# A minibinder on the helical face of a GAF domain

The binder covered a mostly helical surface of a GAF domain-containing protein from Kineococcus, where nonpolar side chains lay among charged ones. Every structure and binding outcome described here was computed, not measured.

Target sequence: MPAAPAHRDEPRRLASLHELDVDATSADVELRALATDAARALGMPAALISMVDGDRQWFAARRGLGGVIGYDVAQTPREVSFCAHVVAAEHAIAVPDATHDQRFADNALVTGPEHLRAYAGAPILDGDGLPLGALCVLDREPRDLDETALAVLGELAASVSEVLRRHRSPRGGATGGPDRRA

Starting binder, 94 residues: NYIPKEELEPLGKRLLFVKFNDVFIKVKIEPYNGKVLLSLKIKVKGKKEPKYKTLILDTVDYDEIAKEVIKEVKKELGIKKVKGVKIYKTSGNN

This is the structural model for those sequences.
């Protein structure tokens, strides 16, 4: 399966995602610090806070991505997203070597020059428990990613979820407001 | 004992994760009155609810903090032998 299925309650999930104040989160020092914490705690070269939208994933924070996939970007198409699988599954996923995982062996980021191999991701939840995306770590090399690594990510993802809950803008009341294009 | 400002000030709010036996501990480390305050969230495999504990220490060294955390949690849970220690630090080179 090259792409993750839609979440079981995709319309409600997307509505919740679209209530985030993306300008505040894109500049937020806290989210960058949490991505850095994940990379350092697990000894991984890259970490992302990925928000899974209807047709893309966009990164609320990213660290070291260019060193892993060969270039730095703020978003990708949803169909190549590993984090979309975390959203669909509603639980953390560890992929020690993507070339040996049926979900990802044919993924363009794995078969292409990006050479993605190791991934671990934990869901980021809204206040109702709906998954908005994932906190994840990445490597070009296979990695031992076990149950404890997922527990570490899970705790850090909970902290990400808390930061995002604090950065929802009331309609019509905030400077800047929702100004991102989808 | 009080930690010098130059050691304490860069600490900020940091996380440390400690695993041993069937115990997983999230440790929040933050400056507190010239010392460090540790807020522990203690999860035991097979138990639904975590336990919470606070400690105040006079060191910023993650290895020393981990040793004190293990000592205190071992006592709290009545564990006789500690096995399989893993420490996950949020500081260091990547």
């Amino acid at each position: 399966m090259p792409a993750a299925p839609a979440h079981r309650d995709e319309p409600r999930r997307l509505a919740s995602l679209h209530e985030l104040d993306v300008d505040a989160t894109s500049a937020d020092v806290e989210l960058r610090a949490l991505a850095t914490d994940a990379a350092r705690a697990l000894g991984m070269p890259a970490a992302l806070i990925s928000m899974v939208d209807g047709d893309r994933q966009w990164f609320a924070a990213r660290r070291g991505l260019g060193g892993v996939i060969g270039y730095d970007v703020a978003q990708t198409p949803r169909e190549v997203s590993f984090c979309a699988h975390v959203v669909a599954a509603e639980h953390a996923i560890a992929v020690p070597d993507a070339t040996h995982d049926q979900r990802f062996a044919d993924n363009a980021l794995v078969t292409g020059p990006e050479h993605l191999r190791a991934y671990a991701g934990a869901p980021i939840l809204d206040g109702d428990g709906l998954p908005l995306g994932a906190l994840c770590v990445l490597d070009r090399e296979p990695r031992d990613l076990d149950e404890t690594a997922l527990a570490v990510l899970g705790e850090l993802a909970a902290s990400v979820s808390e930061v995002l809950r604090r950065h929802r803008s009331p309609r019509g009341g905030a400077t800047g407001g929702p100004d991102r294009r989808a | 004992n009080y930690i010098p400002k130059e050691e304490l000030e860069p600490l900020g709010k940091r996380l440390l994760f400690v695993k041993f036996n069937d115990v997983f501990i999230k440790v929040k480390i933050e400056p507190y009155n010239g010392k460090v305050l540790l807020s522990l969230k203690i999860k035991v495999k097979g138990k639904k609810e975590p336990k919470y504990k606070t400690l105040i220490l006079d060191t910023v060294d993650y290895d020393e903090i981990a040793k004190e955390v293990i000592k205190e949690v071992k006592k709290e849970l009545g564990i006789k032998k500690v096995k399989g220690v893993k420490i996950y630090k949020t500081s260091g080179n990547n």

One target helix supplied D37, R40, A41 and L42. Another, just after D146, supplied T148, A151, V152, E155, L156 and S159. The binder faced them with its strands and tail loop. All replacements were in the binder, and each variant was built on and compared with the best design so far.

## Strands 2 and 5

The first variant replaced F with I at position 24 and N with S at position 94. F24 had rested against target T148, A151, V152 and E155, while N94 grazed R40 and G43. The predicted effect on binding was strongly negative. No reliable binding arrangement emerged. Isoleucine branches close to the backbone and may have fitted poorly, although the two replacements were not separated.

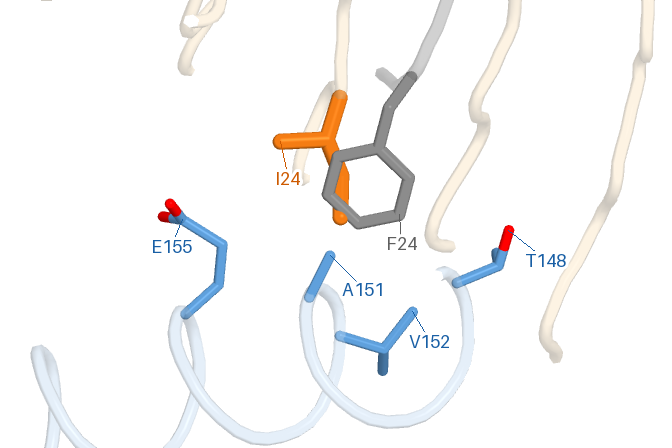
F to I at position 24 beside target T148, A151, V152 and E155, with the old side chain gray, the new one orange and the target blue. Throughout, dashed lines are the polar contacts of just the one model drawn; a bond that most other predictions lack is treated as absent in the text.

Next came Y to E at position 32, a strand 2 residue without lasting target contact. Binding was expected to increase, and this became the best design so far. E32 also stayed clear of the target, so the contacts did not explain the gain.

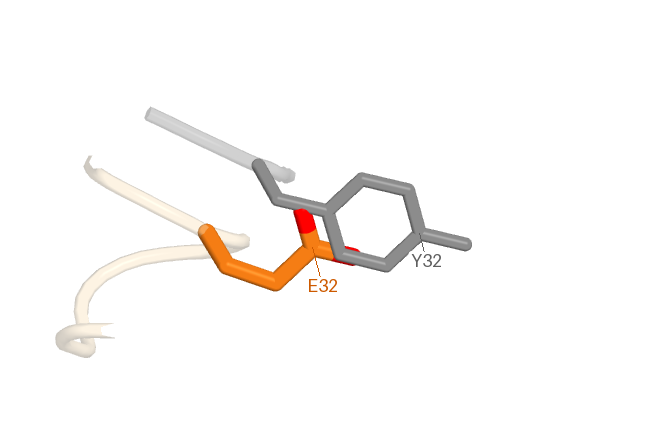
Y to E at position 32, with no target residue near enough to draw.

Y to I at position 88 removed a strand 5 ring that spanned target A41, L42, T148 and V152. The modelled effect on affinity was detrimental, and the variant was dropped. I88 reached only A41 and V152. Binder F24 also lost T148, and binder K89 lost its backbone hydrogen bond to A41. The smaller side chain probably could not bridge the helices as fully.

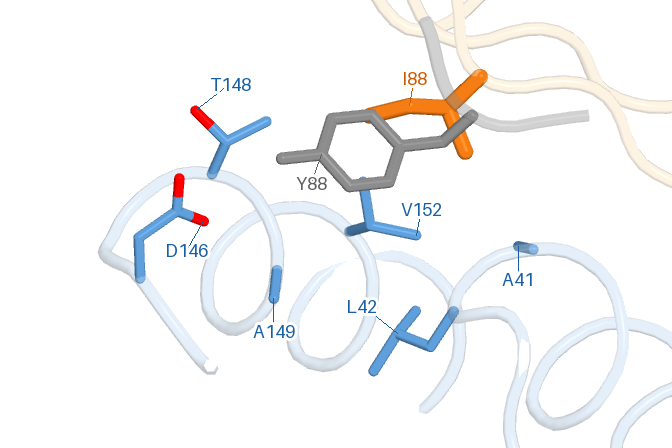
Y to I at position 88, near target A41, L42, T148 and V152.

## The charged rim and the nonpolar centre

K to N at position 41 came with T to N at position 90. K41 had formed a salt bridge with target E155, and T90 had touched target D37. In the predictions, the pair appeared to compromise binding severely, leaving no dependable placement. Neutral asparagine cannot form a salt bridge, though either replacement could have been responsible.

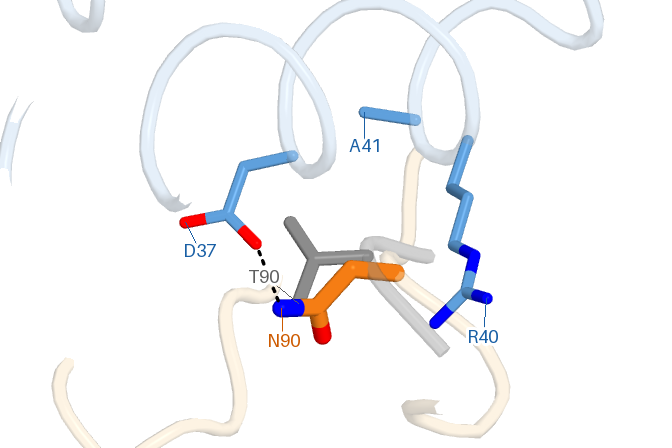
T to N at position 90, near target D37, R40 and A41.

Another variant combined K to R at position 26, Y to F at position 88 and T to S at position 90. K26 had lain against target E155 in a salt bridge, Y88 had spanned the helices, and T90 had met D37. The computed effect on binding was negative, so none was kept. Each new residue retained those contacts, but binder K89 lost its hydrogen bond to target A41, suggesting a small backbone shift.

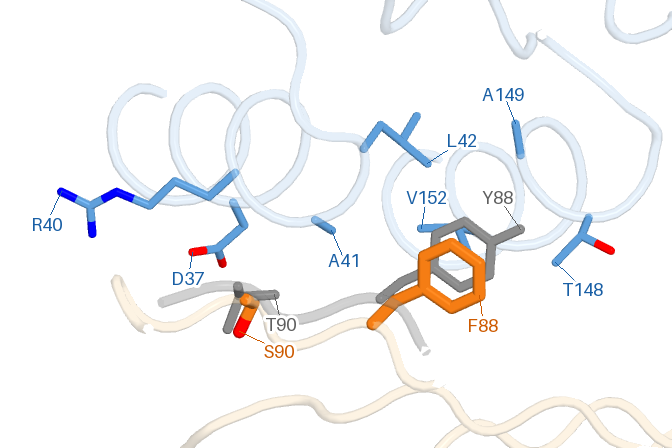
Y to F at position 88 and T to S at position 90, near target D37, A41, L42 and V152.

F to S at position 17 was joined by K to A at position 26 and T to I at position 90. F17 had covered target V152, E155 and L156, with K26 at E155 and T90 at D37. Binding was expected to fall sharply. The binder found no convincing position, plausibly because a large nonpolar surface and a positive charge vanished together.

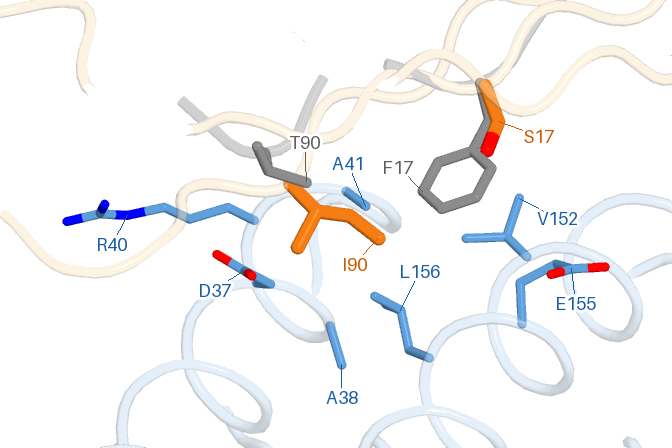
T to I at position 90 and F to S at position 17, overlaid on the earlier design's pose near target D37, A41, V152 and L156.

F to M at position 17 and Y to H at position 88 altered two rings that shared target V152. The predicted effect on affinity was very detrimental, with no trustworthy complex. Flexible methionine and smaller, polar histidine may have covered the nonpolar patch less well.

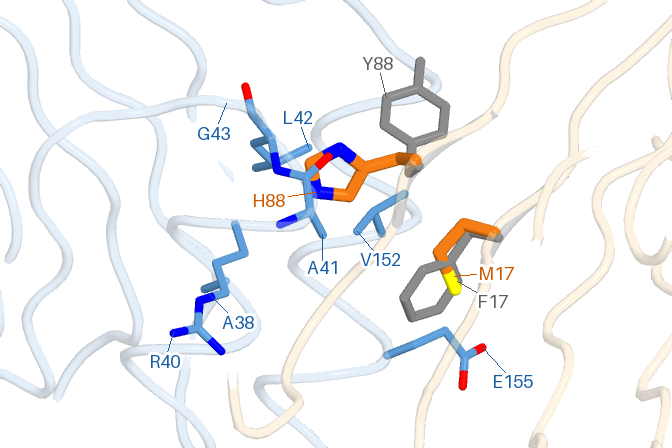
Y to H at position 88 and F to M at position 17, superimposed on the earlier pose near target A41, L42, V152 and E155.

K to Y at position 41 and K to R at position 43 changed two strand 3 lysines, both paired with target E155. The modelling suggested greatly weakened binding. R43 kept its salt bridge, whereas Y41 made no persistent contact. The missing charge at position 41 was the likelier cause, though it was not isolated.

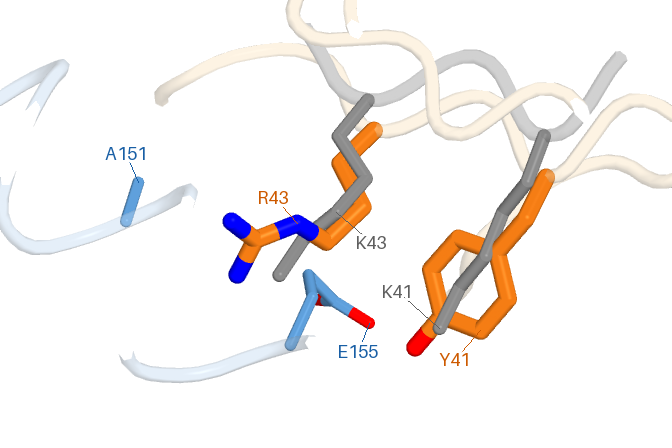
K to R at position 43 and K to Y at position 41, near target A151 and E155.

The next variant carried K to N at position 43, T to K at position 90 and G to D at position 92. K43 had paired with target E155, T90 had touched D37, and G92 had no regular partner. The computed effect on binding was strongly negative, and placement became uncertain. Removing a charge partner for E155 may have contributed, as may either loop change.

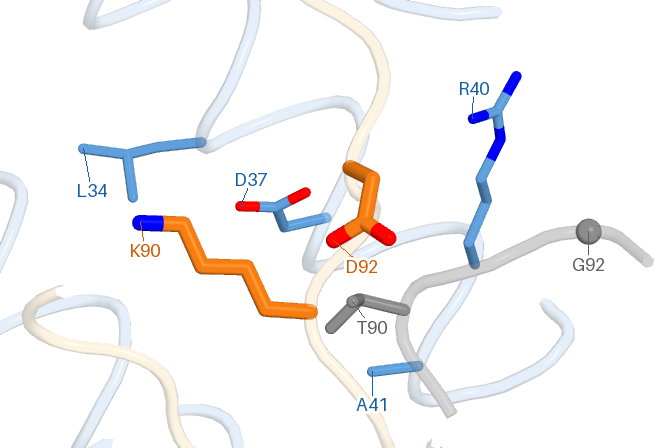
T to K at position 90 and G to D at position 92, near target D37, R40 and A41.

K to A at position 26, K to D at position 41 and K to N at position 86 followed. The first two lysines had bridged to target E155, the third to D146. Binding was expected to decrease greatly, and no credible complex formed in the model. Besides the lost positive charges, aspartate may have been repelled by E155.

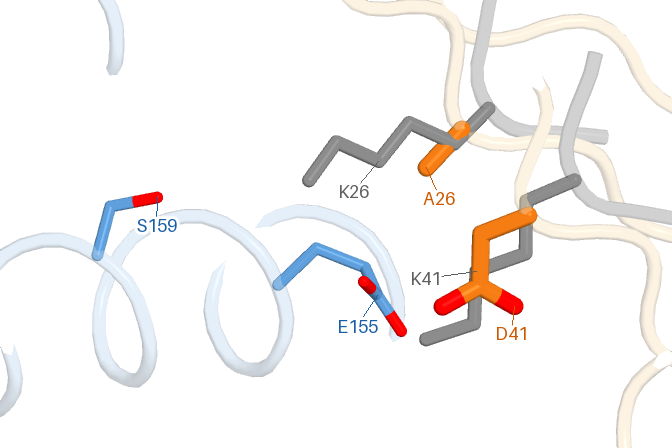
K to A at position 26 and K to D at position 41, near target E155 and S159.

## The tail loop and strand 5

G to L at position 92 added a side chain where there had been no sustained contact. Essentially no effect on affinity was expected, and glycine stayed. L92 leaned against target R40, but this peripheral contact apparently added little.

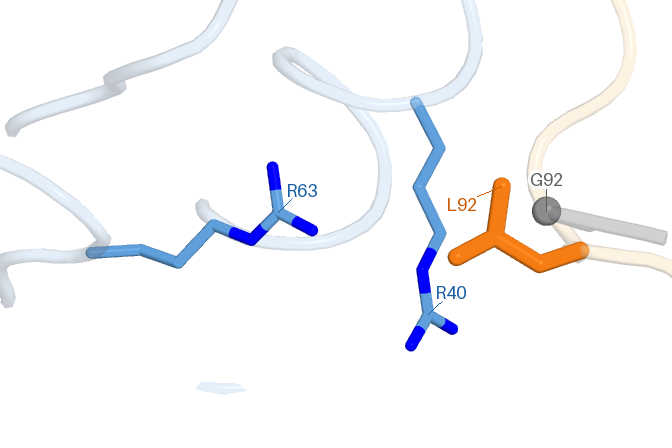
G to L at position 92, near target R40 and R63.

Y to F at position 88 was then tested alone, at the ring touching target A41, L42, T148 and V152. It appeared neutral in the predictions and was not carried forward. F88 kept all those contacts, suggesting that the ring mattered more than the hydroxyl. The earlier decline with F88 therefore probably involved R26, S90 or the combination.

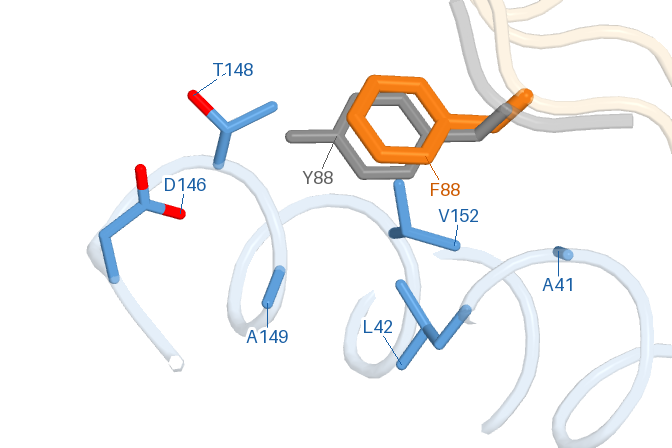
Y to F at position 88, near target A41, L42, T148 and V152.

## Strands 1 and 2 and the surrounding positions

L to E at position 15 accompanied F to Y at position 17. L15 had brushed target L156, while F17 lay over V152, E155 and L156. The modelled effect on binding was strongly negative, with no reliable docking. Both replacements added polar groups beside nonpolar target residues, where shedding water could have been costly.

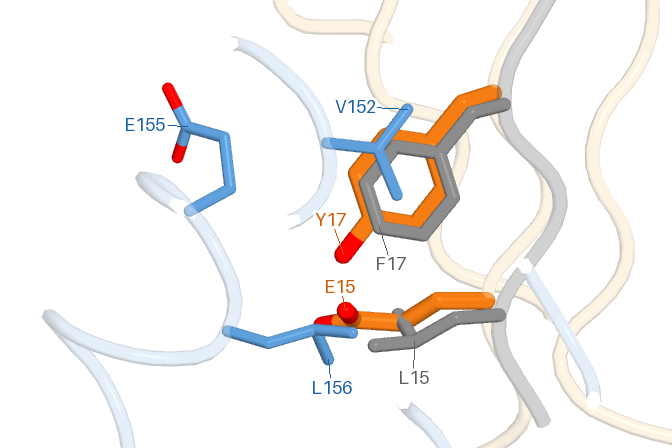
F to Y at position 17 and L to E at position 15, near target V152, E155 and L156.

F to M at position 24 was paired with K to R at position 26. F24 had covered target T148, A151, V152 and E155, and K26 had bridged to E155. Binding was expected to drop steeply. No dependable arrangement remained. Both replacements preserved the general chemistry, so shape or flexibility may have mattered.

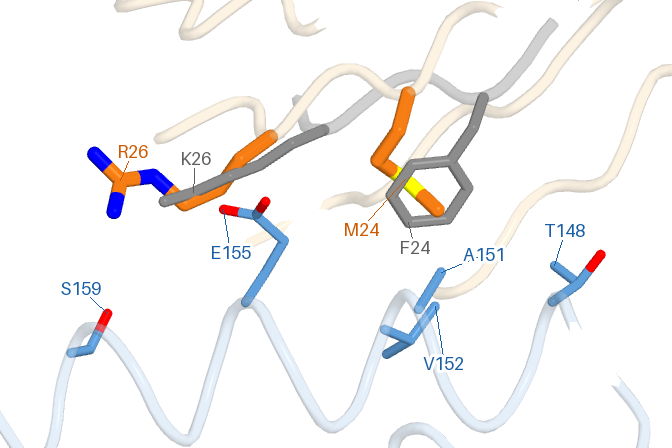
F to M at position 24 and K to R at position 26, near target A151, V152, E155 and S159.

K to Y at position 19 came with S to G at position 91. K19 had touched target T148, and S91 had skimmed R40. The predicted effect on affinity was beneficial, making this the best design so far. Y19 kept T148, while G91 had no stable contact. Binder K86 gained contact with T148, and binder R14 came near the like-charged target R40. Better packing around T148 may have helped, but neither replacement was tested alone.

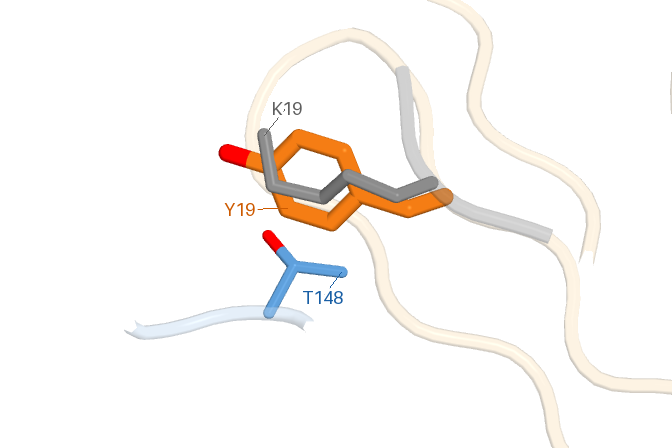
K to Y at position 19, beside target T148.

R to F at position 14, F to Y at position 17 and K to Q at position 89 were then combined. R14 had formed a salt bridge with target D37 while lying near R40, F17 had covered V152, E155 and L156, and K89 had bonded to the A41 backbone. The trio appeared to compromise predicted binding badly, leaving the placement unresolved. Y17 had now featured in two such variants, which cast suspicion on its hydroxyl without proving the case.

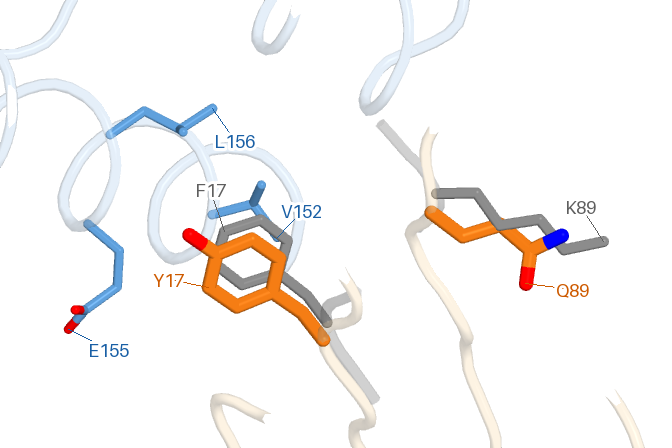
F to Y at position 17 and K to Q at position 89, with target V152, E155 and L156.

F to L at position 24 was combined with Y to M at position 62 and G to P at position 92. F24 had touched target T148, A151, V152 and E155; the other two had no lasting contacts. The computed effect on binding was positive, and all three were kept. L24 touched only A151 and V152, M62 stayed clear, and P92 grazed R40. Binder K26 traded E155 for a hydrogen bond to target S159, N93 gained one to D37, and R14 no longer crowded R40. Leucine's shape may have suited the site better than isoleucine's or methionine's, or proline may have steadied the tail; the contributions were not separated.

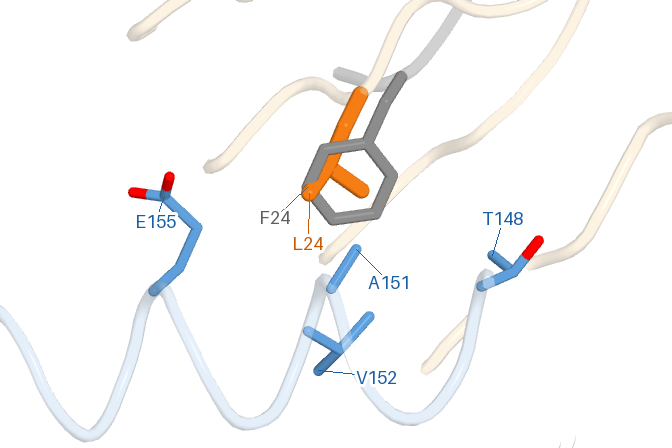
F to L at position 24, near target T148, A151, V152 and E155.

## The whole interface

That last variant was the best overall, with a confidently modelled interface and predicted binding far better than the start. It carried Y19, L24, E32, M62, G91 and P92.

Final binder: NYIPKEELEPLGKRLLFVYFNDVLIKVKIEPENGKVLLSLKIKVKGKKEPKYKTLILDTVDMDEIAKEVIKEVKKELGIKKVKGVKIYKTGPNN

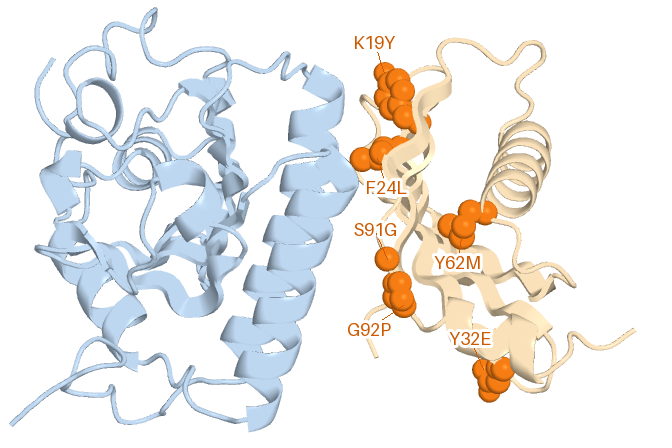
The final complex, with the target pale blue, the binder pale orange and the changed side chains as orange spheres.

The predictions favored a nonpolar centre around target V152: phenylalanine at binder position 17, leucine or phenylalanine at 24, and tyrosine or phenylalanine at 88 to reach across to A41 and L42. Tyrosine at 19 suited T148. Around this centre they favored positive side chains, with binder K41 and K43 facing target E155, K86 facing D146 and K45 facing E147. Binder K26 could serve either E155 or S159, while T90 and N93 met D37.

The predictions disfavored isoleucine at 88 and, on evidence from combined replacements only, changing F17 or T90, putting isoleucine or methionine at 24, or removing the positive charge at 41 or 43.